# Shaping a minibinder for a Bacillaceae sensor kinase

The target, from a HAMP domain-containing sensor histidine kinase of Bacillaceae: MKKEYIETIKNSAGRLKILLEDFFELSIIEQADYPLKMEIVKFNSLIIEALFGFYEEFNRRNIEPEIHIPDNDIMIMVDPSAVKRVVENLVINTIRYSTGDVTIHLRRINSVVQLKISNSVHQLSKQEVNLMFDRFYKADQTRTGSGTGLGLSIAKSLMEKMDGIIYAELKDNQLTMICEWESKYS

The starting binder, 65 residues long: MTFEELIKKVKFPKALEILLETAKEDLELMQEAEEENGVSEELYEMVKDMKEIIEEIEKLIAEYN

Predicted starting complex, target first:
Amino acid sequence: MKKEYIETIKNSAGRLKILLEDFFELSIIEQADYPLKMEIVKFNSLIIEALFGFYEEFNRRNIEPEIHIPDNDIMIMVDPSAVKRVVENLVINTIRYSTGDVTIHLRRINSVVQLKISNSVHQLSKQEVNLMFDRFYKADQTRTGSGTGLGLSIAKSLMEKMDGIIYAELKDNQLTMICEWESKYS
Amino acid sequence: MTFEELIKKVKFPKALEILLETAKEDLELMQEAEEENGVSEELYEMVKDMKEIIEEIEKLIAEYN
């Protein structure tokens, strides 16, 4: 009895810490002078490196993602640390809510470099998809115990700083999160 | 960086309101646990720390008003 209350309190206090840290990160990113370090990178390698950091977590959750990254080099001007942070926030979301089917697709379509992460979800409404990048909606979900922080809002802010876009689509209980960057070398 | 140092760098007034509500809910759980199970050294420190966090957030909100 007494140990159960303390554990419940510790879990609740963890939500406060998550919210504080994530709002702090958003505050930093959204400063007008946020110091992006834009570099010409081999995007294929950057995405592979970011995904490899989740190898053990995928295995622990019994997730075998289908990863489709082309062999030909995709060269792009981005901030590599910001891209890795975006991928991290998307993958964490995917692992938490996936029912098992995860597909990751990188491709270049003319001047656009597109990263798609798809997973099966259980009962997700179109309204929830429309709000999934909204920091205050996600903060309320996290406060009430139904959310896991502001990671998608952080990803959106980083994408916008790099002049990219992020959006999501829901079709037949399949959530697809899409990131797009304009290639300056088209 | 401490909670107090981080909270002062949060630049969204609405975020401060959400953080305050979350902290007050946590304090209520701690105080209910004290009433039902008695005070432990761990629980005493948790209550003390949360009260300090709440006071700091309230001060920051007042500065925006």

The site is mostly helical. It runs from the target's Tyr5 to Gln31, taking in a hydrophobic stretch of Leu16, Leu19, Leu20, Phe23 and Phe24, and extends to Arg135, Phe136, Ala139 and Arg143. All structures and binding effects here are computed, not measured.

Each variant swaps binder residues in the template, meaning the best design so far, and is compared with it.

## 1. What does glutamine in place of Lys9 do?

Lys9, in the binder's first helix, rests against the target's Phe24.

Prediction: Binding is stronger, and this variant becomes the template. Gln9 keeps the contact, while binder Glu25 gains a salt bridge to the target's Arg15. A neutral polar group may suit the ring's surroundings better than a charge.

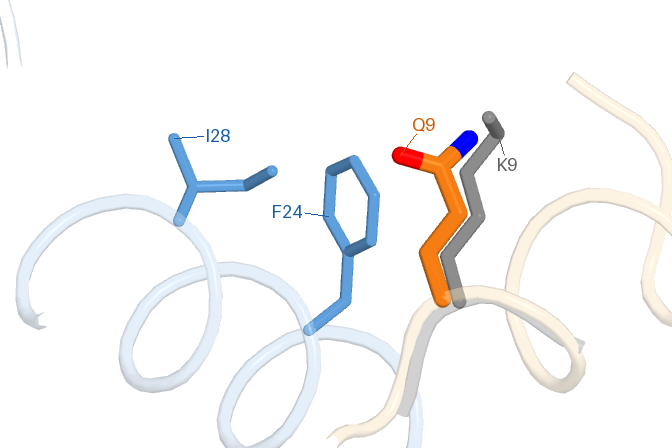
Glutamine (orange) in place of Lys9 (gray), with the target's Phe24 and Ile28 in blue. Dashes in these pictures mark polar contacts in a single prediction; only those that persist from model to model count as bonds in the text.

## 2. How does histidine in place of Val10 fare?

Val10, in the loop after the first helix, packs against the target's Phe23.

Prediction: Binding is much weaker, and no reliable complex emerges. A larger, polar ring probably fits this hydrophobic spot poorly.

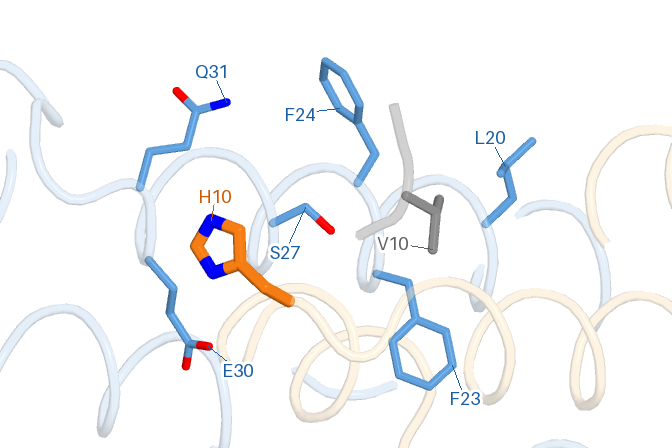
Histidine in place of Val10, near the target's Leu20, Phe23 and Phe24.

## 3. What about alanine in place of Glu21?

Glu21, in the second helix, lies against the target's Arg143.

Prediction: Binding is essentially unchanged, so the template stays. Ala21 hardly reaches the arginine, suggesting that this contact contributes little.

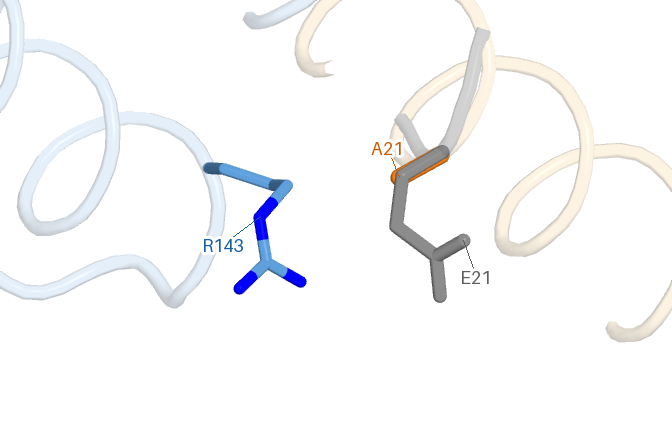
Alanine in place of Glu21, beside the target's Arg143.

## 4. What follows from histidine in place of Phe12, lysine in place of Leu19 and alanine in place of Met50?

Phe12, in the loop, touches the target's Phe23, Leu26, Ser27 and Arg135. The binder's Leu19 meets the target's Leu16, Leu19 and Leu20, while Met50, in the third helix, also reaches Leu16.

Prediction: The variant is expected to bind far more weakly, with no dependable placement. All three swaps remove hydrophobic surface, a likely cause, but their shares cannot be separated.

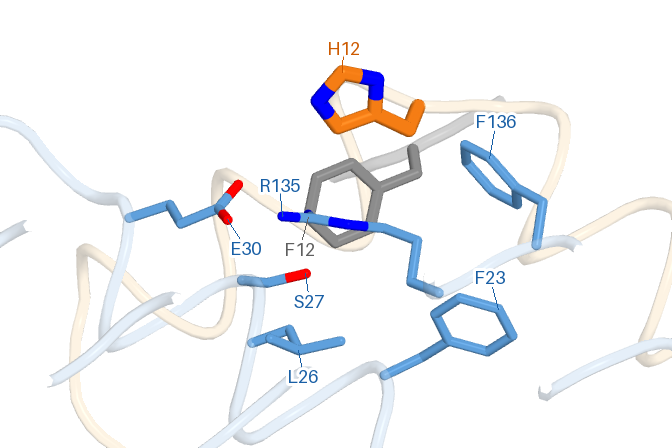
Histidine in place of Phe12, among the target's Phe23, Leu26, Ser27 and Arg135.

## 5. And leucine in place of Phe12 alone?

This keeps a hydrophobic side chain facing the target's Phe23, Leu26, Ser27 and Arg135.

Prediction: Binding is greatly impaired, again without a reliable complex. Hydrophobicity alone seems insufficient, and phenylalanine's broad, flat ring may be needed to span these residues.

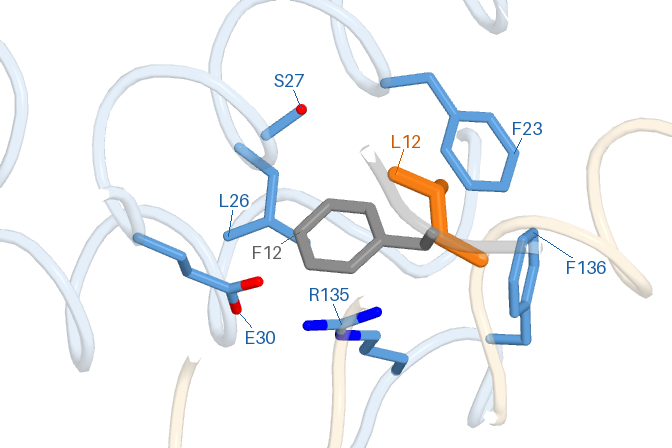
Leucine in place of Phe12, among the target's Phe23, Leu26, Ser27 and Arg135.

## 6. What does asparagine in place of Lys11 change?

Lys11, also in the loop, leans on the target's Ser27 and makes a backbone hydrogen bond to it.

Prediction: Binding is far weaker, and the binder's position is uncertain. Asparagine could make the same backbone bond, so the cause may be an altered loop shape or the loss of lysine's long chain.

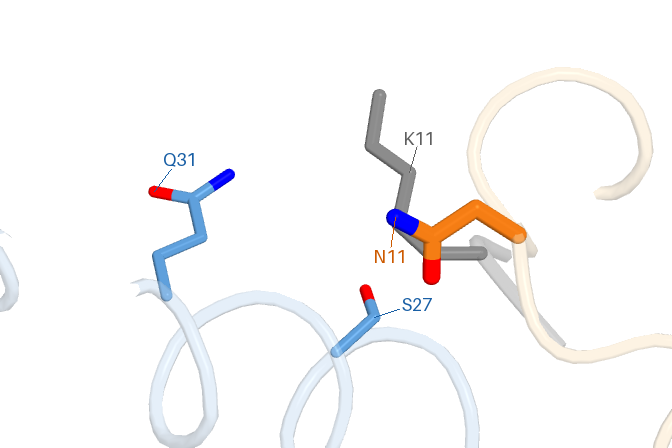
Asparagine in place of Lys11, near the target's Ser27 and Gln31.

## 7. How does tyrosine in place of Ala15 fare?

Ala15, early in the second helix, sits against the target's Phe23.

Prediction: The swap impairs binding. Tyr15 touches the target's Phe23, Arg135 and Phe136 and hydrogen-bonds to Glu30 and Arg135, but binder Phe12 loses the target's Phe23, Leu26 and Ser27. The new ring apparently displaces a more valuable one.

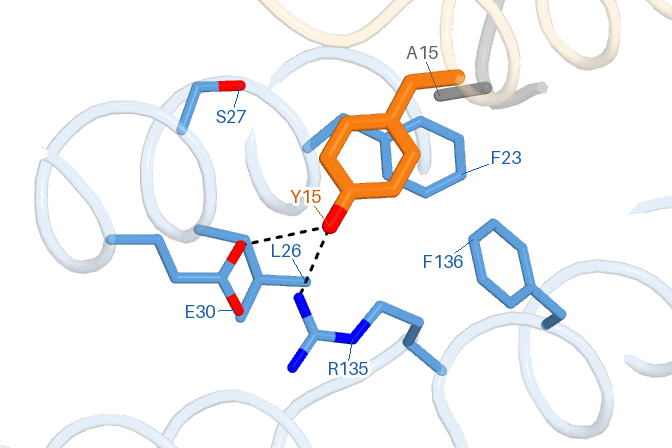
Tyrosine in place of Ala15, with the target's Phe23, Glu30, Arg135 and Phe136.

## 8. What about leucine in place of Gln9?

Gln9 lies against the target's Phe24.

Prediction: The variant is modelled to bind more weakly. Leu9 retains that contact, but binder Met1 loses the target's Phe24, and binder Glu25 its bridge to the target's Arg15. With glutamine ahead of both lysine and leucine, this position seems to prefer an uncharged polar residue.

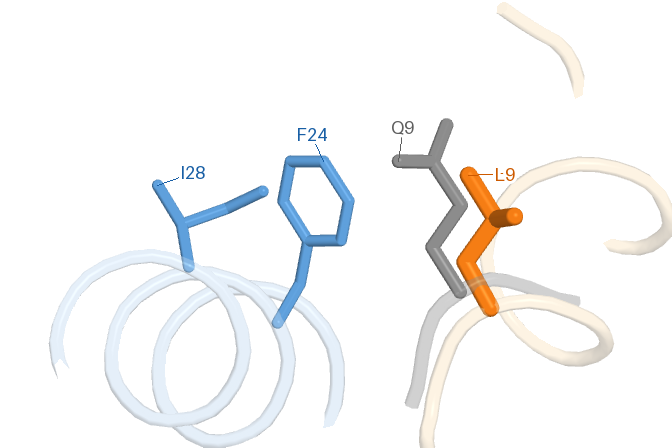
Leucine in place of Gln9, near the target's Phe24 and Ile28.

## 9. What does glutamate in place of Asn37 do?

Asn37, at the far end of the second helix, touches the target's Tyr5.

Prediction: Binding is about the same, and the swap is not kept. Glu37 reaches the target's Met1 as well as Tyr5, but this peripheral contact seems to add little.

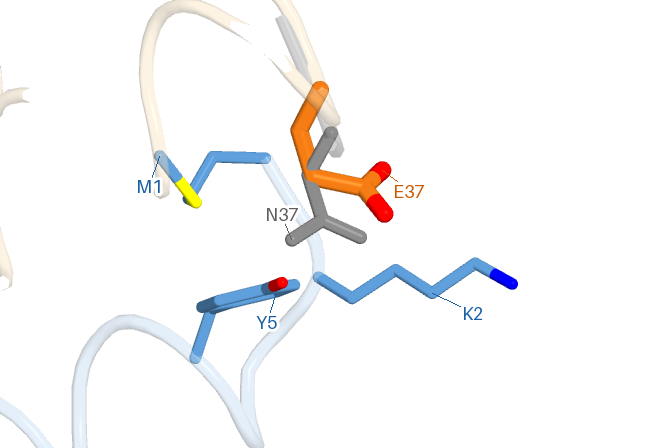
Glutamate in place of Asn37, with the target's Met1, Lys2 and Tyr5.

## 10. What comes of glycine in place of Ala15, serine in place of Glu36 and lysine in place of Glu42?

Ala15 meets the target's Phe23, and Glu36 has no lasting partner on the target. Glu42, in the third helix, touches the target's Ile6 and forms a salt bridge with its Lys10.

Prediction: Together the swaps impair binding. Gly15 only grazes the target's Phe23 and Phe136, while Ser36 and Lys42 make no persistent contact. Lost packing, a helix loosened by glycine, or the charge reversal could each contribute.

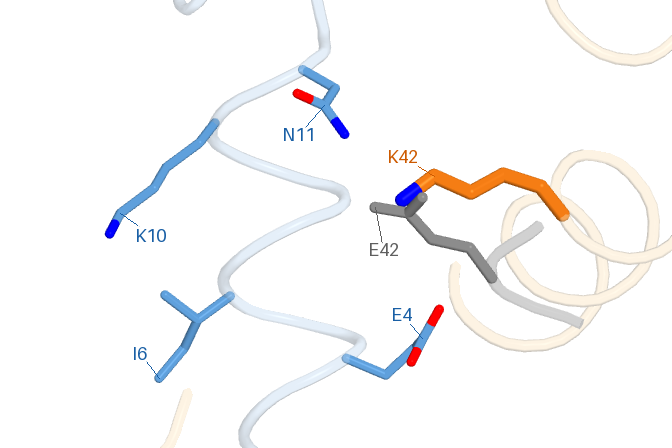
Lysine in place of Glu42, near the target's Ile6 and Lys10.

## 11. How does threonine in place of Asp26 fare?

Asp26, midway along the second helix, hydrogen-bonds to the target's Ser12, touches Ala13 and forms a salt bridge with Arg15.

Prediction: Binding is much stronger, making this the template. Thr26 gives up the bridge but keeps the hydrogen bond and packs against both Ser12 and Ala13. A hydroxyl with a methyl group probably sits against these small residues more easily than a carboxylate, which is costly to strip of water.

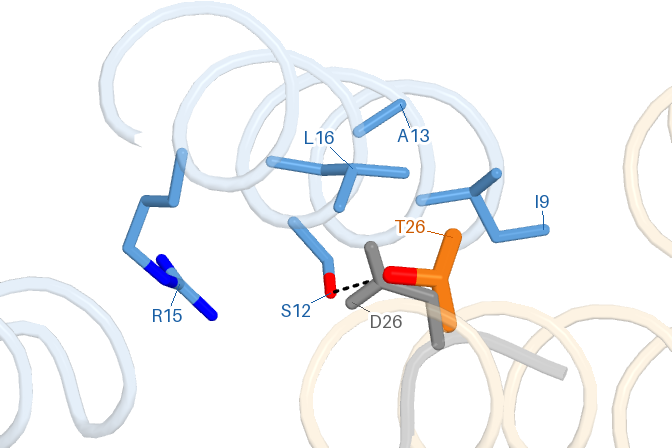
Threonine in place of Asp26, with the target's Ser12, Ala13 and Arg15.

## 12. What follows from lysine in place of Leu6, glutamine in place of Thr22 and lysine in place of Glu52?

Leu6, in the first helix, touches the target's Leu20 and Phe24. Thr22, in the second, meets the target's Leu16, Leu19 and Arg143. Glu52, in the third, makes no lasting contact.

Prediction: The set improves binding, and all three swaps enter the template. Lys6 keeps the packing and adds a salt bridge to the target's Glu21. Gln22 hydrogen-bonds to the target's Arg143 and Ser12, including the serine's backbone, while Lys52 stays clear. The new polar bonds plausibly help, though no swap is tested alone.

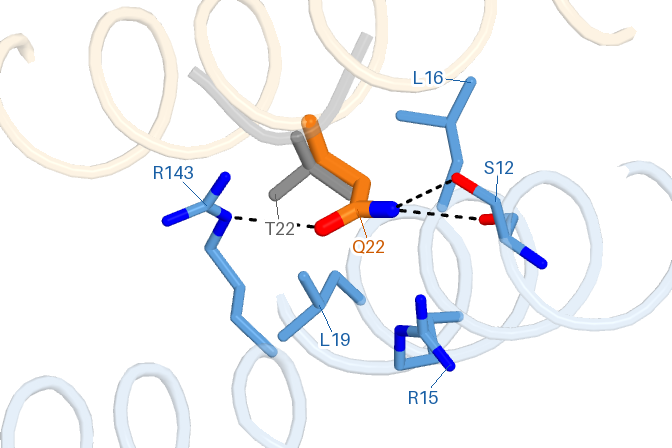
Glutamine in place of Thr22, with the target's Ser12, Arg15, Leu16 and Arg143.

## 13. What about tryptophan in place of Met1, valine in place of Phe3 and isoleucine in place of Thr26?

The binder's Met1 touches the target's Phe24, and Phe3 covers its Leu16 and Leu20. Thr26 meets the target's Ser12 and Ala13, hydrogen-bonding to the serine.

Prediction: Binding is weaker. Trp1 still meets Phe24, but Val3 scarcely reaches Leu20, and Ile26 packs against Ser12 and Leu16 without the hydrogen bond. Either loss might account for the decline.

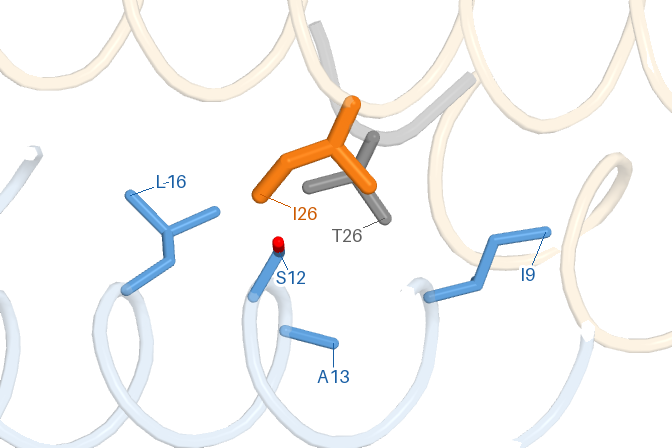
Isoleucine in place of Thr26, with the target's Ser12, Ala13 and Leu16.

## 14. What does glutamate in place of Met1 do?

Met1, at the binder's tip, rests on the target's Phe24.

Prediction: Binding holds roughly level, and the template is retained. Glu1 touches the same ring, so this position appears tolerant.

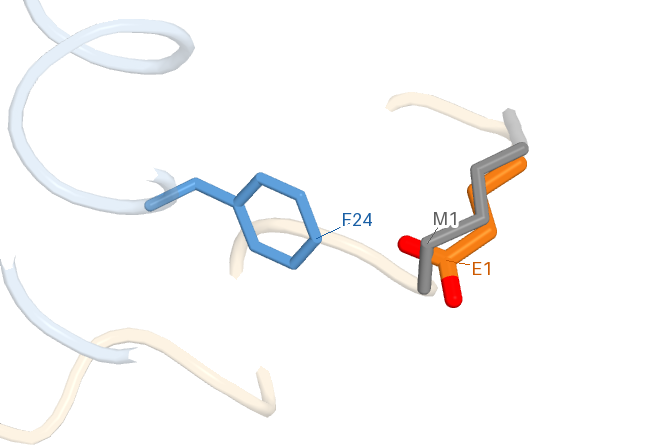
Glutamate in place of Met1, beside the target's Phe24.

## 15. What comes of histidine in place of Lys6, valine in place of Ile7 and asparagine in place of Val10?

Lys6 lies across the target's Leu20 and Phe24 and pairs with its Glu21. Ile7 touches the target's Leu20, and Val10 its Phe23.

Prediction: Binding weakens sharply, leaving no trustworthy complex. The swaps probably cost a salt bridge and hydrophobic packing, though this variant cannot apportion the effect.

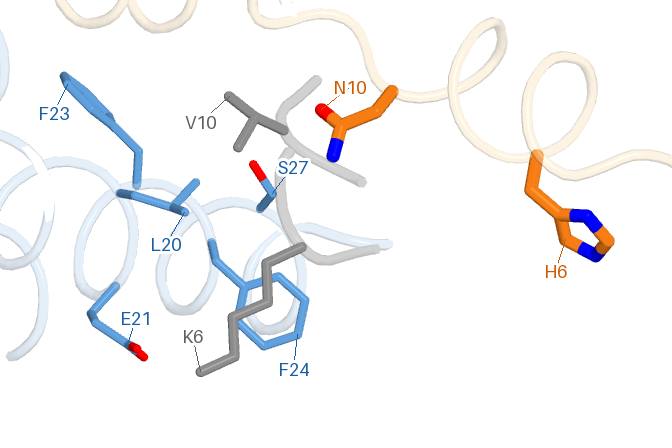
Histidine in place of Lys6 and asparagine in place of Val10, near the target's Leu20, Glu21, Phe23 and Phe24.

## 16. And valine in place of Ile7 alone?

This trims one carbon from a first-helix side chain that meets the target's Leu20.

Prediction: The variant is expected to bind much more weakly. Val7 has no consistent contact with the target. Isoleucine's extra reach may matter, though one lost contact hardly explains so large an effect.

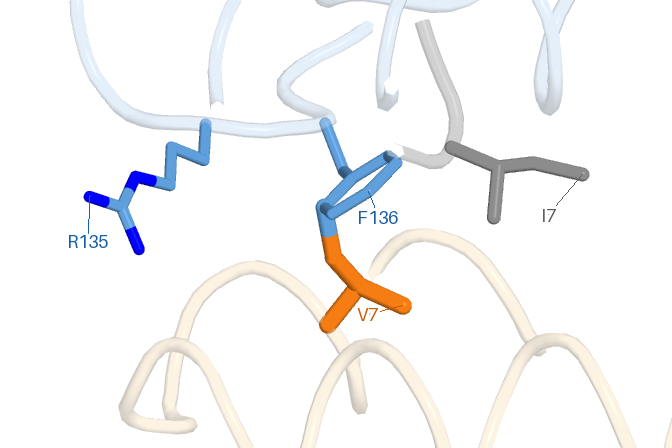
Valine in place of Ile7, with the target's Arg135 and Phe136.

## 17. What follows from valine in place of Ala15, serine in place of Glu21 and alanine in place of Leu43?

Ala15 touches the target's Phe23, and the binder's Glu21 now forms a salt bridge with the target's Arg143. Leu43, in the third helix, just brushes the target's Ile9.

Prediction: Binding is far weaker. Val15 still meets Phe23, Ser21 hardly reaches Arg143, and Ala43 loses touch. In the loop, Lys11 parts from the target's Ser27 and Phe12 from its Phe23. Crowding at position 15 would echo the tyrosine variant, but the other swaps may contribute.

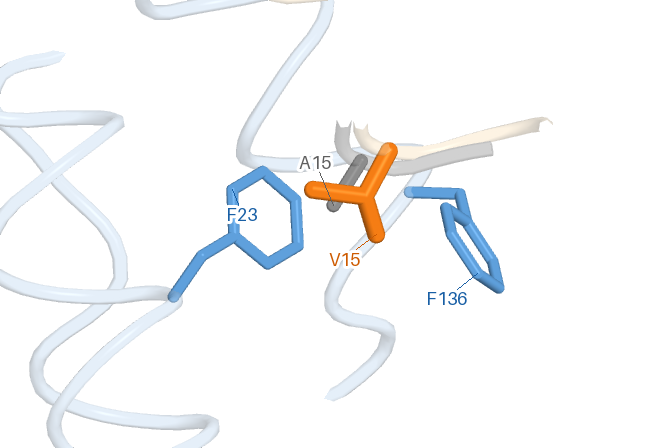
Valine in place of Ala15, near the target's Phe23 and Phe136.

## What does this target want from a binder?

The best design is variant 12, which carries Lys6, Gln9, Gln22, Thr26 and Lys52 and is predicted to bind far more tightly than the start.

Its sequence: MTFEEKIKQVKFPKALEILLEQAKETLELMQEAEEENGVSEELYEMVKDMKKIIEEIEKLIAEYN

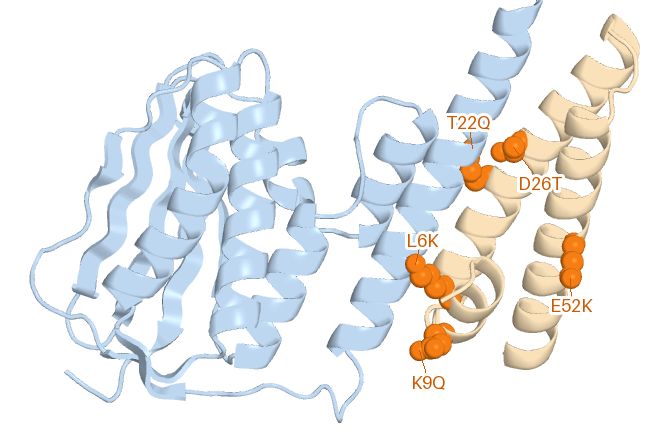
The final complex, with the target pale blue, the binder pale orange and the side chains changed from the start as orange spheres.

The predictions favor close hydrophobic cover of the target's leucines and Phe23, supplied by the binder's Phe3, Ile7, Val10, Phe12 and Leu19. Single swaps point most clearly to isoleucine at 7, a compact nonpolar residue at 10, phenylalanine at 12 and lysine at 11. Alanine at 15 appears to leave room for Phe12.

Around this core, they favor uncharged polar residues: glutamine at 9 beside the target's Phe24, and threonine at 26 against its Ser12 and Ala13. Binder Gln22, linking the target's Ser12 and Arg143, and Lys6, pairing with its Glu21, are supported only as part of a set. Binder positions 1, 21 and 37 tolerate the single swaps tried.

The predictions argue against disturbing the loop at 10 to 12, shortening Ile7, adding bulk at 15, or gaining new contacts at the expense of those made by Phe12.